# Designing a nanobody against 4-carboxymuconolactone decarboxylase

The target is 4-carboxymuconolactone decarboxylase from an Acidobacteriota bacterium, possibly just one domain of it.

Target sequence: MPDDARYQRGRAKLKQMLGELGEQAVENIARISPDMAHYVVEFIFGDIHCRSGLDLKTREIAAVVALVSRGGVEPQLRTHLHGAMNVGWSEQEIIELMIELAVYAGFSAALNGLYAARDVFAERAAKARISSAK

Starting nanobody, numbered sequentially along the chain: QVQLVESGGGSVQAGGSLRLSCAASGSLSSDTFMGWYRQAPGKQRELVAAINRDGRSAYADFVKGRFTISRDNAKNTVYLQMNSLKPEDTAVYYCKAFRVGEGYGVQLESYWGQGTQVTVSS

Every structure and binding outcome here comes from prediction, and none has been measured.

## Variant 1

The binder's Asn52 goes to Lys, Val106 to Ala and Gln107 to Arg. The old residues touch the target's Ile130, Leu18 and, faintly, Thr79, respectively. The calculation strongly disfavors this variant and finds no reliable way to place it. Alanine offers less hydrophobic surface to Leu18, which may contribute, but the two added positive charges could also matter.

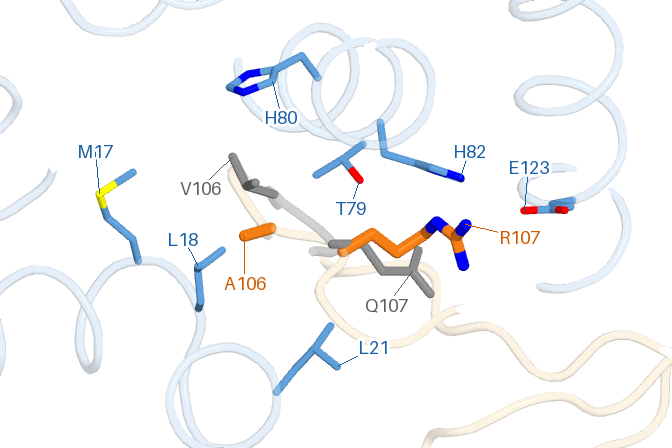
Val106 to Ala and Gln107 to Arg, overlaid on the parent's pose near target Leu18 and Thr79, with old side chains gray, new ones orange and target residues blue. Dashes in these pictures mark polar contacts in a single prediction; only those that persist from model to model count as bonds in the text.

## Variant 2

Next come Ala58 to Pro, Leu108 to Phe and Glu109 to Asp. Ala58 rests against the target's Ala126, Arg129 and Ile130, Leu108 grazes Leu21 and Thr79, and Glu109 hydrogen-bonds to Asn28. A much weaker binder is expected, with no dependable binding geometry. Proline might distort the backbone beside the binder's Tyr59, which hydrogen-bonds to target Arg129.

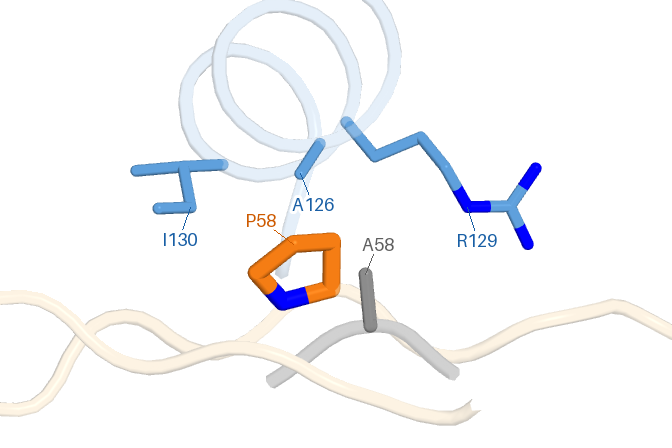
Ala58 to Pro, with target Ala126, Arg129 and Ile130.

## Variant 3

CDR3, the third binding loop, takes Gly101 to Pro, Glu102 to Asp and Gln107 to Tyr. Gly101 makes a backbone hydrogen bond to the target's Asn86, Glu102 just reaches that residue, and Gln107 brushes Thr79. This variant is favored by the calculation and becomes the parent sequence, carrying all three substitutions forward.

Pro101 keeps the Asn86 bond and adds contact with target His82. Asp102 forms a salt bridge with Lys127, the backbones of Asp102 and Gly103 also bond to Asn86, and Tyr107 lies against Gln76. A stiffer turn with a well-placed negative charge plausibly helps, though no single substitution can claim the gain.

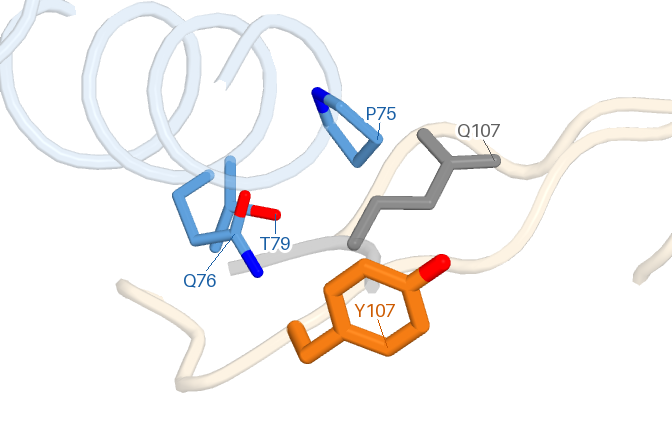
Gln107 to Tyr near target Pro75, Gln76 and Thr79, with the old binder overlaid on the new pose.

## Variant 4

The substitutions are Ile51 to Leu, Ala58 to Val and Val106 to Leu. Ile51 skims the target's Ile130, Ala58 sits on Ala126, Arg129 and Ile130, and Val106 meets Leu18 and Phe45. The result is expected to be a weaker binder. Positions 51 and 58 keep their partners, but Leu106 loses Phe45 and only grazes Leu18 and Thr79. The binder's Tyr104 also leaves target Gly83 and Val87 while gaining a hydrogen bond to His49. Leucine's shape may fit this hydrophobic patch poorly.

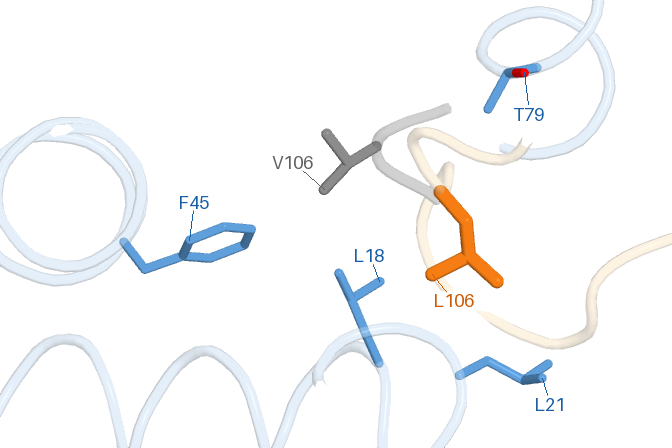
Val106 to Leu, with target Leu18, Leu21, Phe45 and Thr79.

## Variant 5

Here we have Asn52 to Tyr, Ser57 to Trp and Gly103 to His. Asn52 contacts the target's Ile130, Ser57 brushes it, and the Gly103 backbone bonds to Asn86. The variant is heavily disfavored by the calculation. Those contacts all survive, and His103 adds one with target Leu18, while the binder's Val106 shifts from Phe45 to Leu21. Replacing a flexible glycine may disturb the loop, but the contacts do not explain so large a drop.

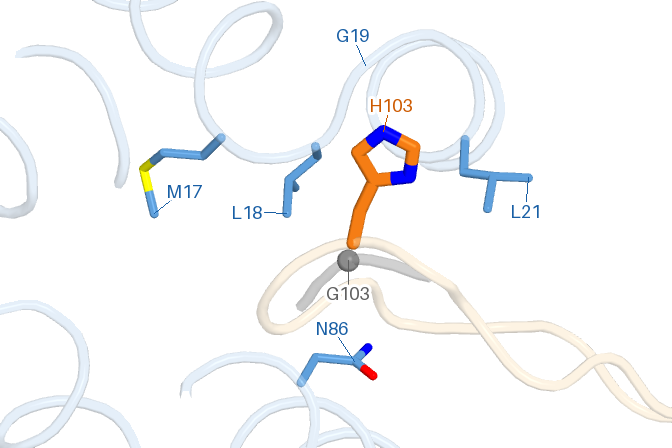
Gly103 to His, with target Met17, Leu18, Leu21 and Asn86.

## Variant 6

This variant combines Phe98 to Arg, Val100 to Ser and Tyr104 to Phe. Phe98 leans on the target's Glu123. Val100 nestles among His82, Glu123, Arg124 and Lys127, bonding to the last through its backbone, and Tyr104 contacts Met17, Leu56, Glu60, Gly83 and Val87. Binding is expected to be far weaker, and no trustworthy complex emerges. Losing the nonpolar side chains at 98 and 100 is a plausible cause, since even charged target residues have hydrocarbon stems to cover.

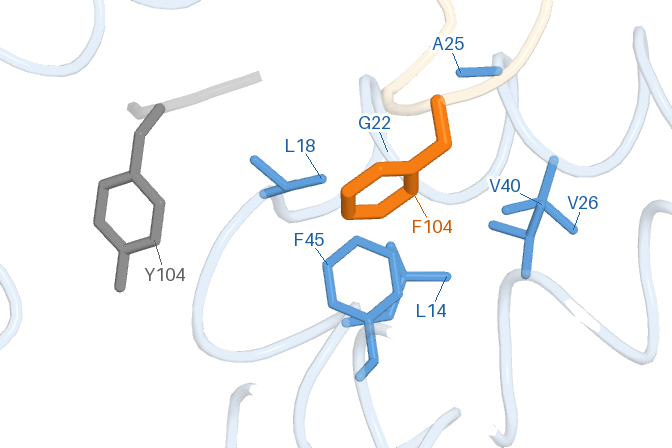
Tyr104 to Phe, overlaid on the parent's pose, with target Leu18, Val26, Val40 and Phe45.

## Variant 7

Ala58 goes to Gln, Pro101 to Trp and Tyr104 to Leu. In the parent sequence, Ala58 faces the target's Ala126, Arg129 and Ile130, Pro101 meets His82 and Asn86, and Tyr104 lies by Met17, Leu56 and Glu60. The calculation disfavors the combination by a wide margin, leaving its placement uncertain. Tryptophan may crowd the turn, or leucine may be a poor stand-in for an aromatic ring.

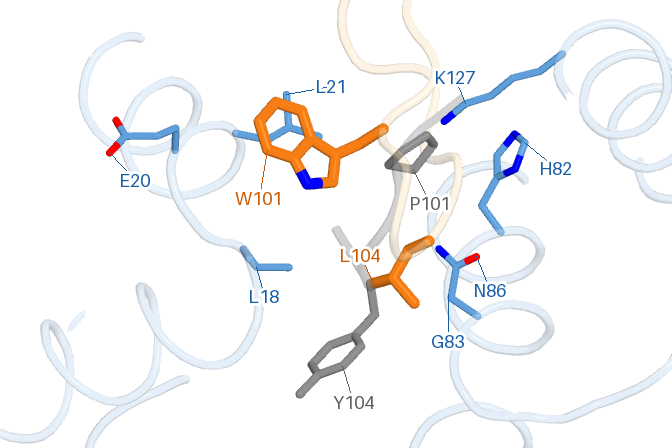
Tyr104 to Leu and Pro101 to Trp, overlaid on the parent's pose, with target Leu18, Leu21, His82 and Asn86.

## Variant 8

The changes are Arg56 to Lys, Arg99 to Thr and Tyr107 to Pro. Arg56 touches the target's Ile130 and Lys134, Arg99 skims Leu21 and His82, and Tyr107 rests on Gln76. Expected binding is about unchanged, and the parent sequence stays. Lys56 keeps Ile130, Thr99 still brushes His82, and Pro107 meets Ala25 instead of Gln76. The binder's Val106 trades target Phe45 for a backbone hydrogen bond to Thr79. Small gains and losses seem to cancel.

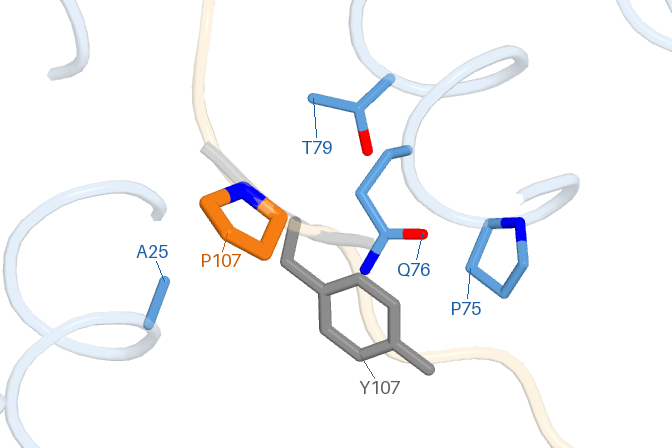
Tyr107 to Pro, with target Ala25, Pro75, Gln76 and Thr79.

## Variant 9

Now Arg56 goes to Leu, Val100 to Thr and Tyr107 to Glu. Their target partners are Ile130 and Lys134 for Arg56, the cluster around His82 and Lys127 for Val100, and Gln76 for Tyr107. This is expected to be a much weaker binder, and it cannot be positioned with confidence. Threonine matches valine's shape but swaps a methyl for a hydroxyl, which may be costly to bury. The other two substitutions could share the blame.

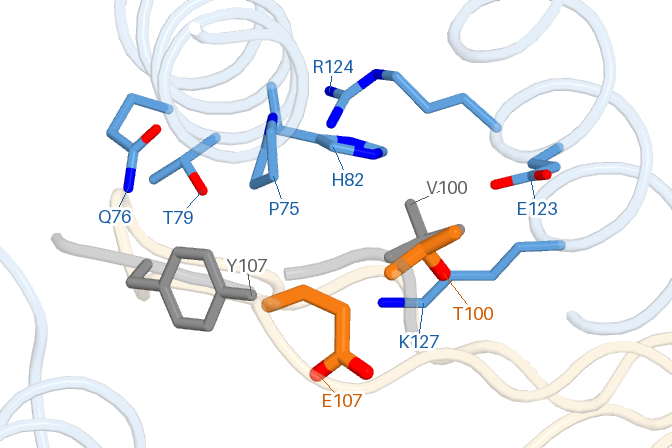
Val100 to Thr and Tyr107 to Glu, with target Gln76, His82, Glu123 and Lys127.

## Variant 10

This one pairs Asn52 to Val with Tyr104 to Phe and Leu108 to Thr. Asn52 touches the target's Ile130, Tyr104 spans Met17, Leu56, Glu60, Gly83 and Val87, and Leu108 rests on Thr79 and bonds to it through the backbone. The calculation neither favors nor disfavors it, so nothing carries forward.

Val52 keeps Ile130, and Phe104 exchanges Gly83 and Val87 for Leu18. Thr108 only grazes Thr79, and binder residues 56, 106 and 107 each lose a contact. The hydroxyl of Tyr104 looks dispensable, which points toward positions 98 and 100 as the trouble in variant 6.

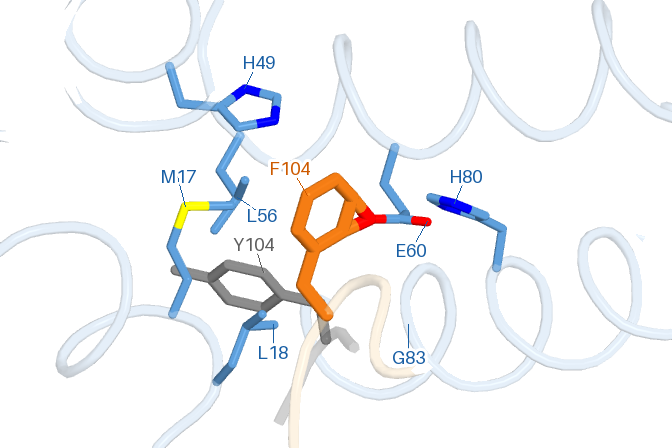
Tyr104 to Phe, with target Met17, Leu18, Leu56 and Glu60.

## Variant 11

The substitutions are Arg99 to Tyr, Pro101 to Gln and Val106 to Glu. Arg99 brushes the target's Leu21 and His82, Pro101 engages His82 and Asn86, and Val106 contacts Leu18 and Phe45. The variant is disfavored by the calculation. Tyr99 settles against Leu21, but Gln101 retains only the Asn86 bond, and Glu106 loses Phe45 and makes only glancing contacts. A carboxylate probably suits that greasy patch badly.

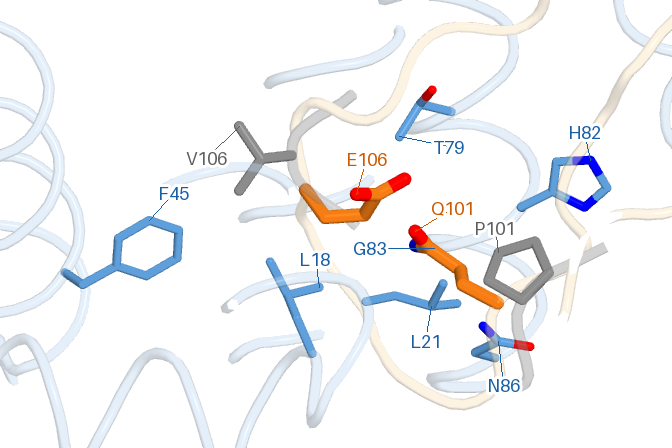
Pro101 to Gln and Val106 to Glu, with target Leu18, Phe45, His82 and Asn86.

## Variant 12

Val100 goes to Thr, Pro101 to Gly and Gly103 to Leu. Val100 and Pro101 both touch the target's His82, while the backbones of Val100 and of Pro101 and Gly103 bond to Lys127 and Asn86, respectively. A far weaker binder is expected, with no convincing docked arrangement. The starting design could be placed with Gly101, so suspicion falls more on the polar residue at 100 and the bulk at 103.

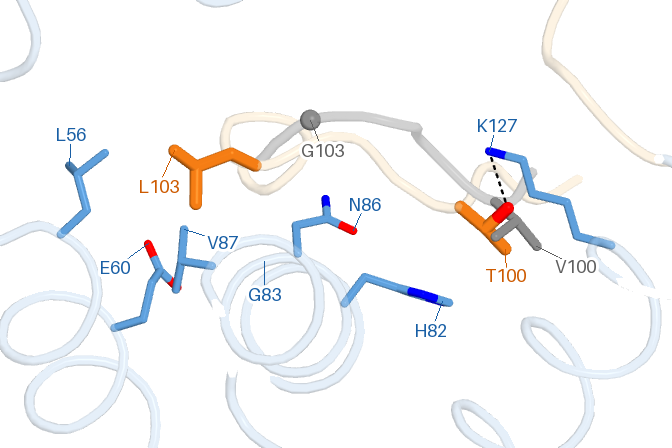
Val100 to Thr and Gly103 to Leu, with target His82, Asn86, Val87 and Lys127.

## Variant 13

Here the changes are Ala50 to Asp, Ser57 to Leu and Tyr104 to Trp. Ala50 skims the target's Ala126 and Ile130, Ser57 skims Ile130, and Tyr104 lies among Met17, Leu56, Glu60, Gly83 and Val87. The calculation strongly disfavors the variant, and its binding mode is unresolved. Tryptophan could be too large for its site, or Asp50 could bring a charge too near nonpolar surface.

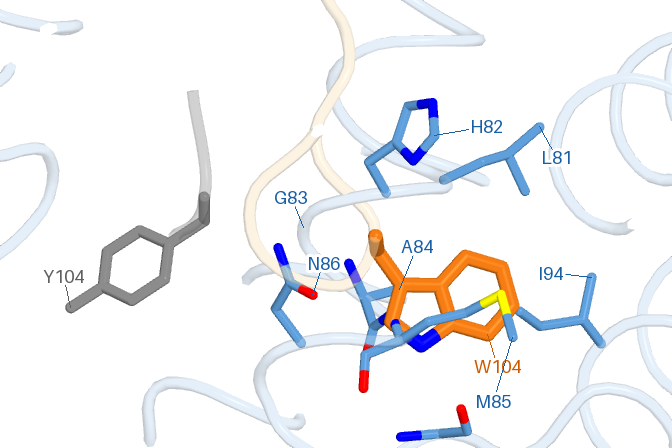
Tyr104 to Trp, overlaid on the parent's pose, with target His82, Gly83, Asn86 and Trp89.

## Variant 14

CDR3 receives Arg99 to Val, Tyr104 to Phe and Val106 to Phe. Arg99 grazes the target's Leu21 and His82, Tyr104 sits by Met17, Leu56 and Glu60, and Val106 touches Leu18 and Phe45. This variant is expected to be a stronger binder, and it becomes the parent sequence with all three substitutions.

Phe106 reaches across the target's Leu18, Ala25, Val26, Ile29, Val40 and Phe45, and its backbone bonds to Thr79. Phe104 contacts Met17, His49, Leu56, Arg59, Glu60 and His80, with a backbone-to-backbone hydrogen bond to Met17. The binder's Val99 and Asp31 meet target Leu21 and Gly105 bonds to Glu60, although Leu108 loses its bond to Thr79 and Arg56 leaves Lys134. Filling a hydrophobic pocket that valine only edged is a likely benefit, but the three substitutions may work together.

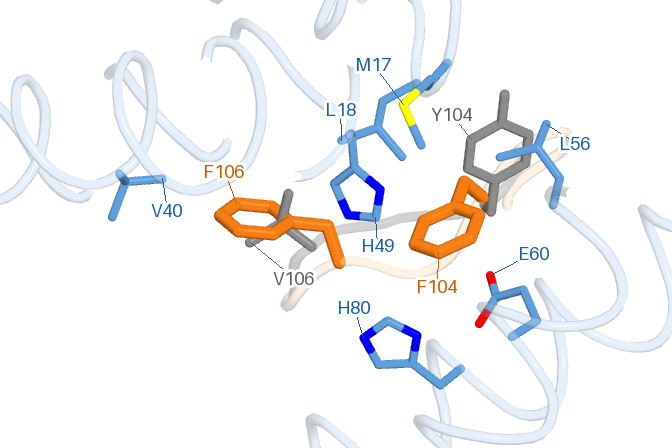
Tyr104 to Phe and Val106 to Phe, with target Met17, Leu18, Val40, His49, Leu56 and Glu60.

## Variant 15

Ser29 goes to His, Asp31 to Ile and Tyr107 to Trp. Ser29 brushes the target's Leu21, Asp31 rests against it, and Tyr107 covers Pro75 and Gln76. Expected binding falls sharply, and no credible complex is found. Larger side chains might crowd these spots, though there are no reliable contacts to confirm it.

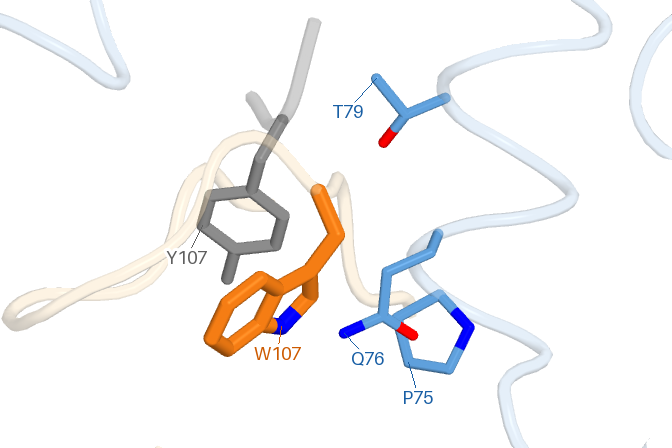
Tyr107 to Trp, with target Pro75, Gln76 and Thr79.

## Variant 16

The substitutions are Asp31 to Glu, Phe98 to His and Pro101 to Gly. Asp31 touches the target's Leu21, Phe98 touches Glu123, and Pro101 meets His82 and Asn86. This variant is greatly disfavored by the calculation, which cannot settle on a placement. A more polar ring at 98 and a floppier turn at 101 may together loosen CDR3.

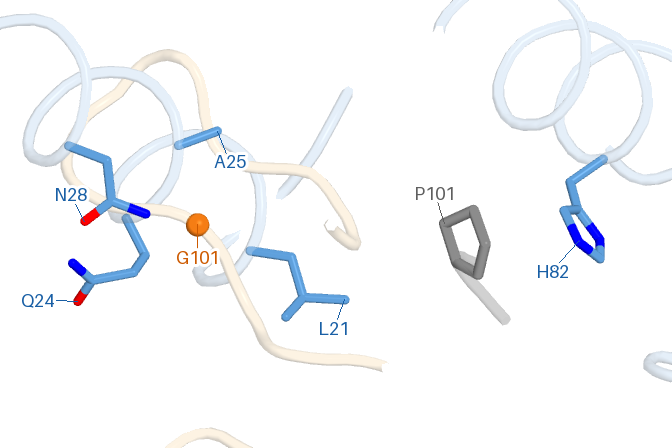
Pro101 to Gly, overlaid on the parent's pose, with target Leu21, Gln24, Asn28 and His82.

## Variant 17

Asn52 goes to Tyr, Phe104 to Ser and Phe106 to Tyr. Asn52 contacts the target's Ile130, Phe104 occupies the site around Met17, Leu56 and Glu60, and Phe106 fills the pocket running from Leu18 to Phe45. A weaker binder is expected. Tyr52 only skims Ile130, Ser104 keeps just Glu60, and Tyr106 retains only Leu18 and Phe45. The binder's Asp31 loses target Leu21, while Leu108 regains its Thr79 bond. Serine probably leaves its site underfilled, and tyrosine's hydroxyl may be unwelcome in the nonpolar pocket.

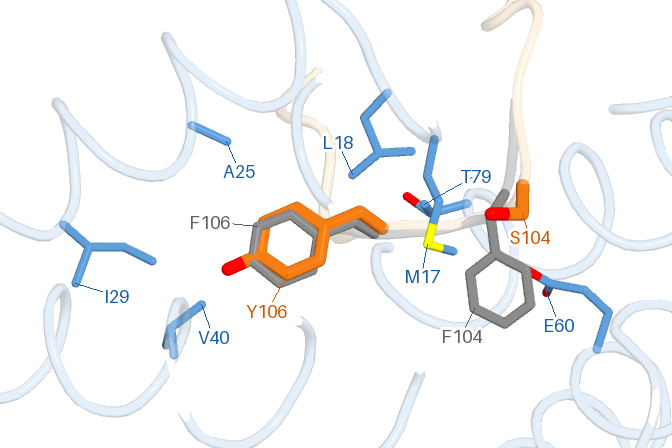
Phe106 to Tyr and Phe104 to Ser, with target Met17, Leu18, Ile29, Val40 and Glu60.

## What the target wants

The best design is variant 14, which adds Val99, Phe104 and Phe106 to the Pro101, Asp102 and Tyr107 of variant 3. It is expected to be a much stronger binder than the start, and its predicted interface is moderately confident.

Final sequence: QVQLVESGGGSVQAGGSLRLSCAASGSLSSDTFMGWYRQAPGKQRELVAAINRDGRSAYADFVKGRFTISRDNAKNTVYLQMNSLKPEDTAVYYCKAFVVPDGFGFYLESYWGQGTQVTVSS

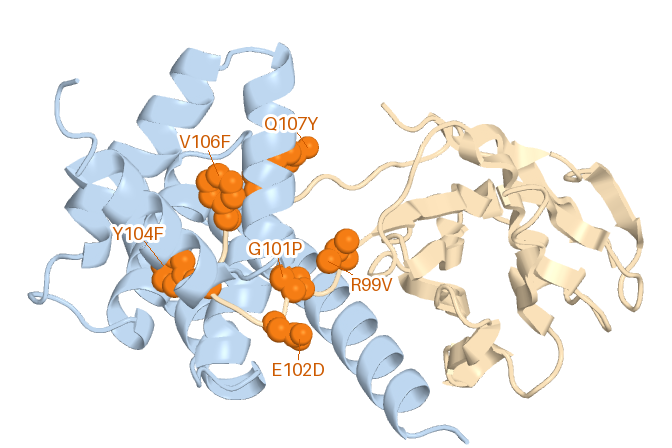
The whole final complex, with the target pale blue, the binder pale orange and side chains that differ from the start as orange spheres.

The predictions favor a largely hydrophobic CDR3, though substitutions always came in groups, so each preference is an inference. They favor phenylalanine at binder position 106, in the pocket of target Leu18, Val26, Ile29, Val40 and Phe45, and a phenylalanine-sized ring at 104, beside Met17 and Leu56. Phe98 and Val100 appear best left nonpolar against the target's Glu123 and its neighbors. The Pro101, Asp102, Gly103 turn offers backbone hydrogen bonds to target Asn86 and a negative charge to Lys127. Position 99 looks more forgiving.

Outside CDR3, the predictions favor a small Ala58 against the target's Ala126, Arg129 and Ile130. The final model also pairs binder Glu46 with target Arg118, Arg45 with Asp119 and Asp61 with Arg129, and CDR3's Lys96 with Glu123, although none of these was varied.

The changes to avoid, going by the disfavored variants, are polar residues at binder positions 98, 100 and 106, bulk at 57, 58 and 103, and either tryptophan or a nonaromatic side chain at 104.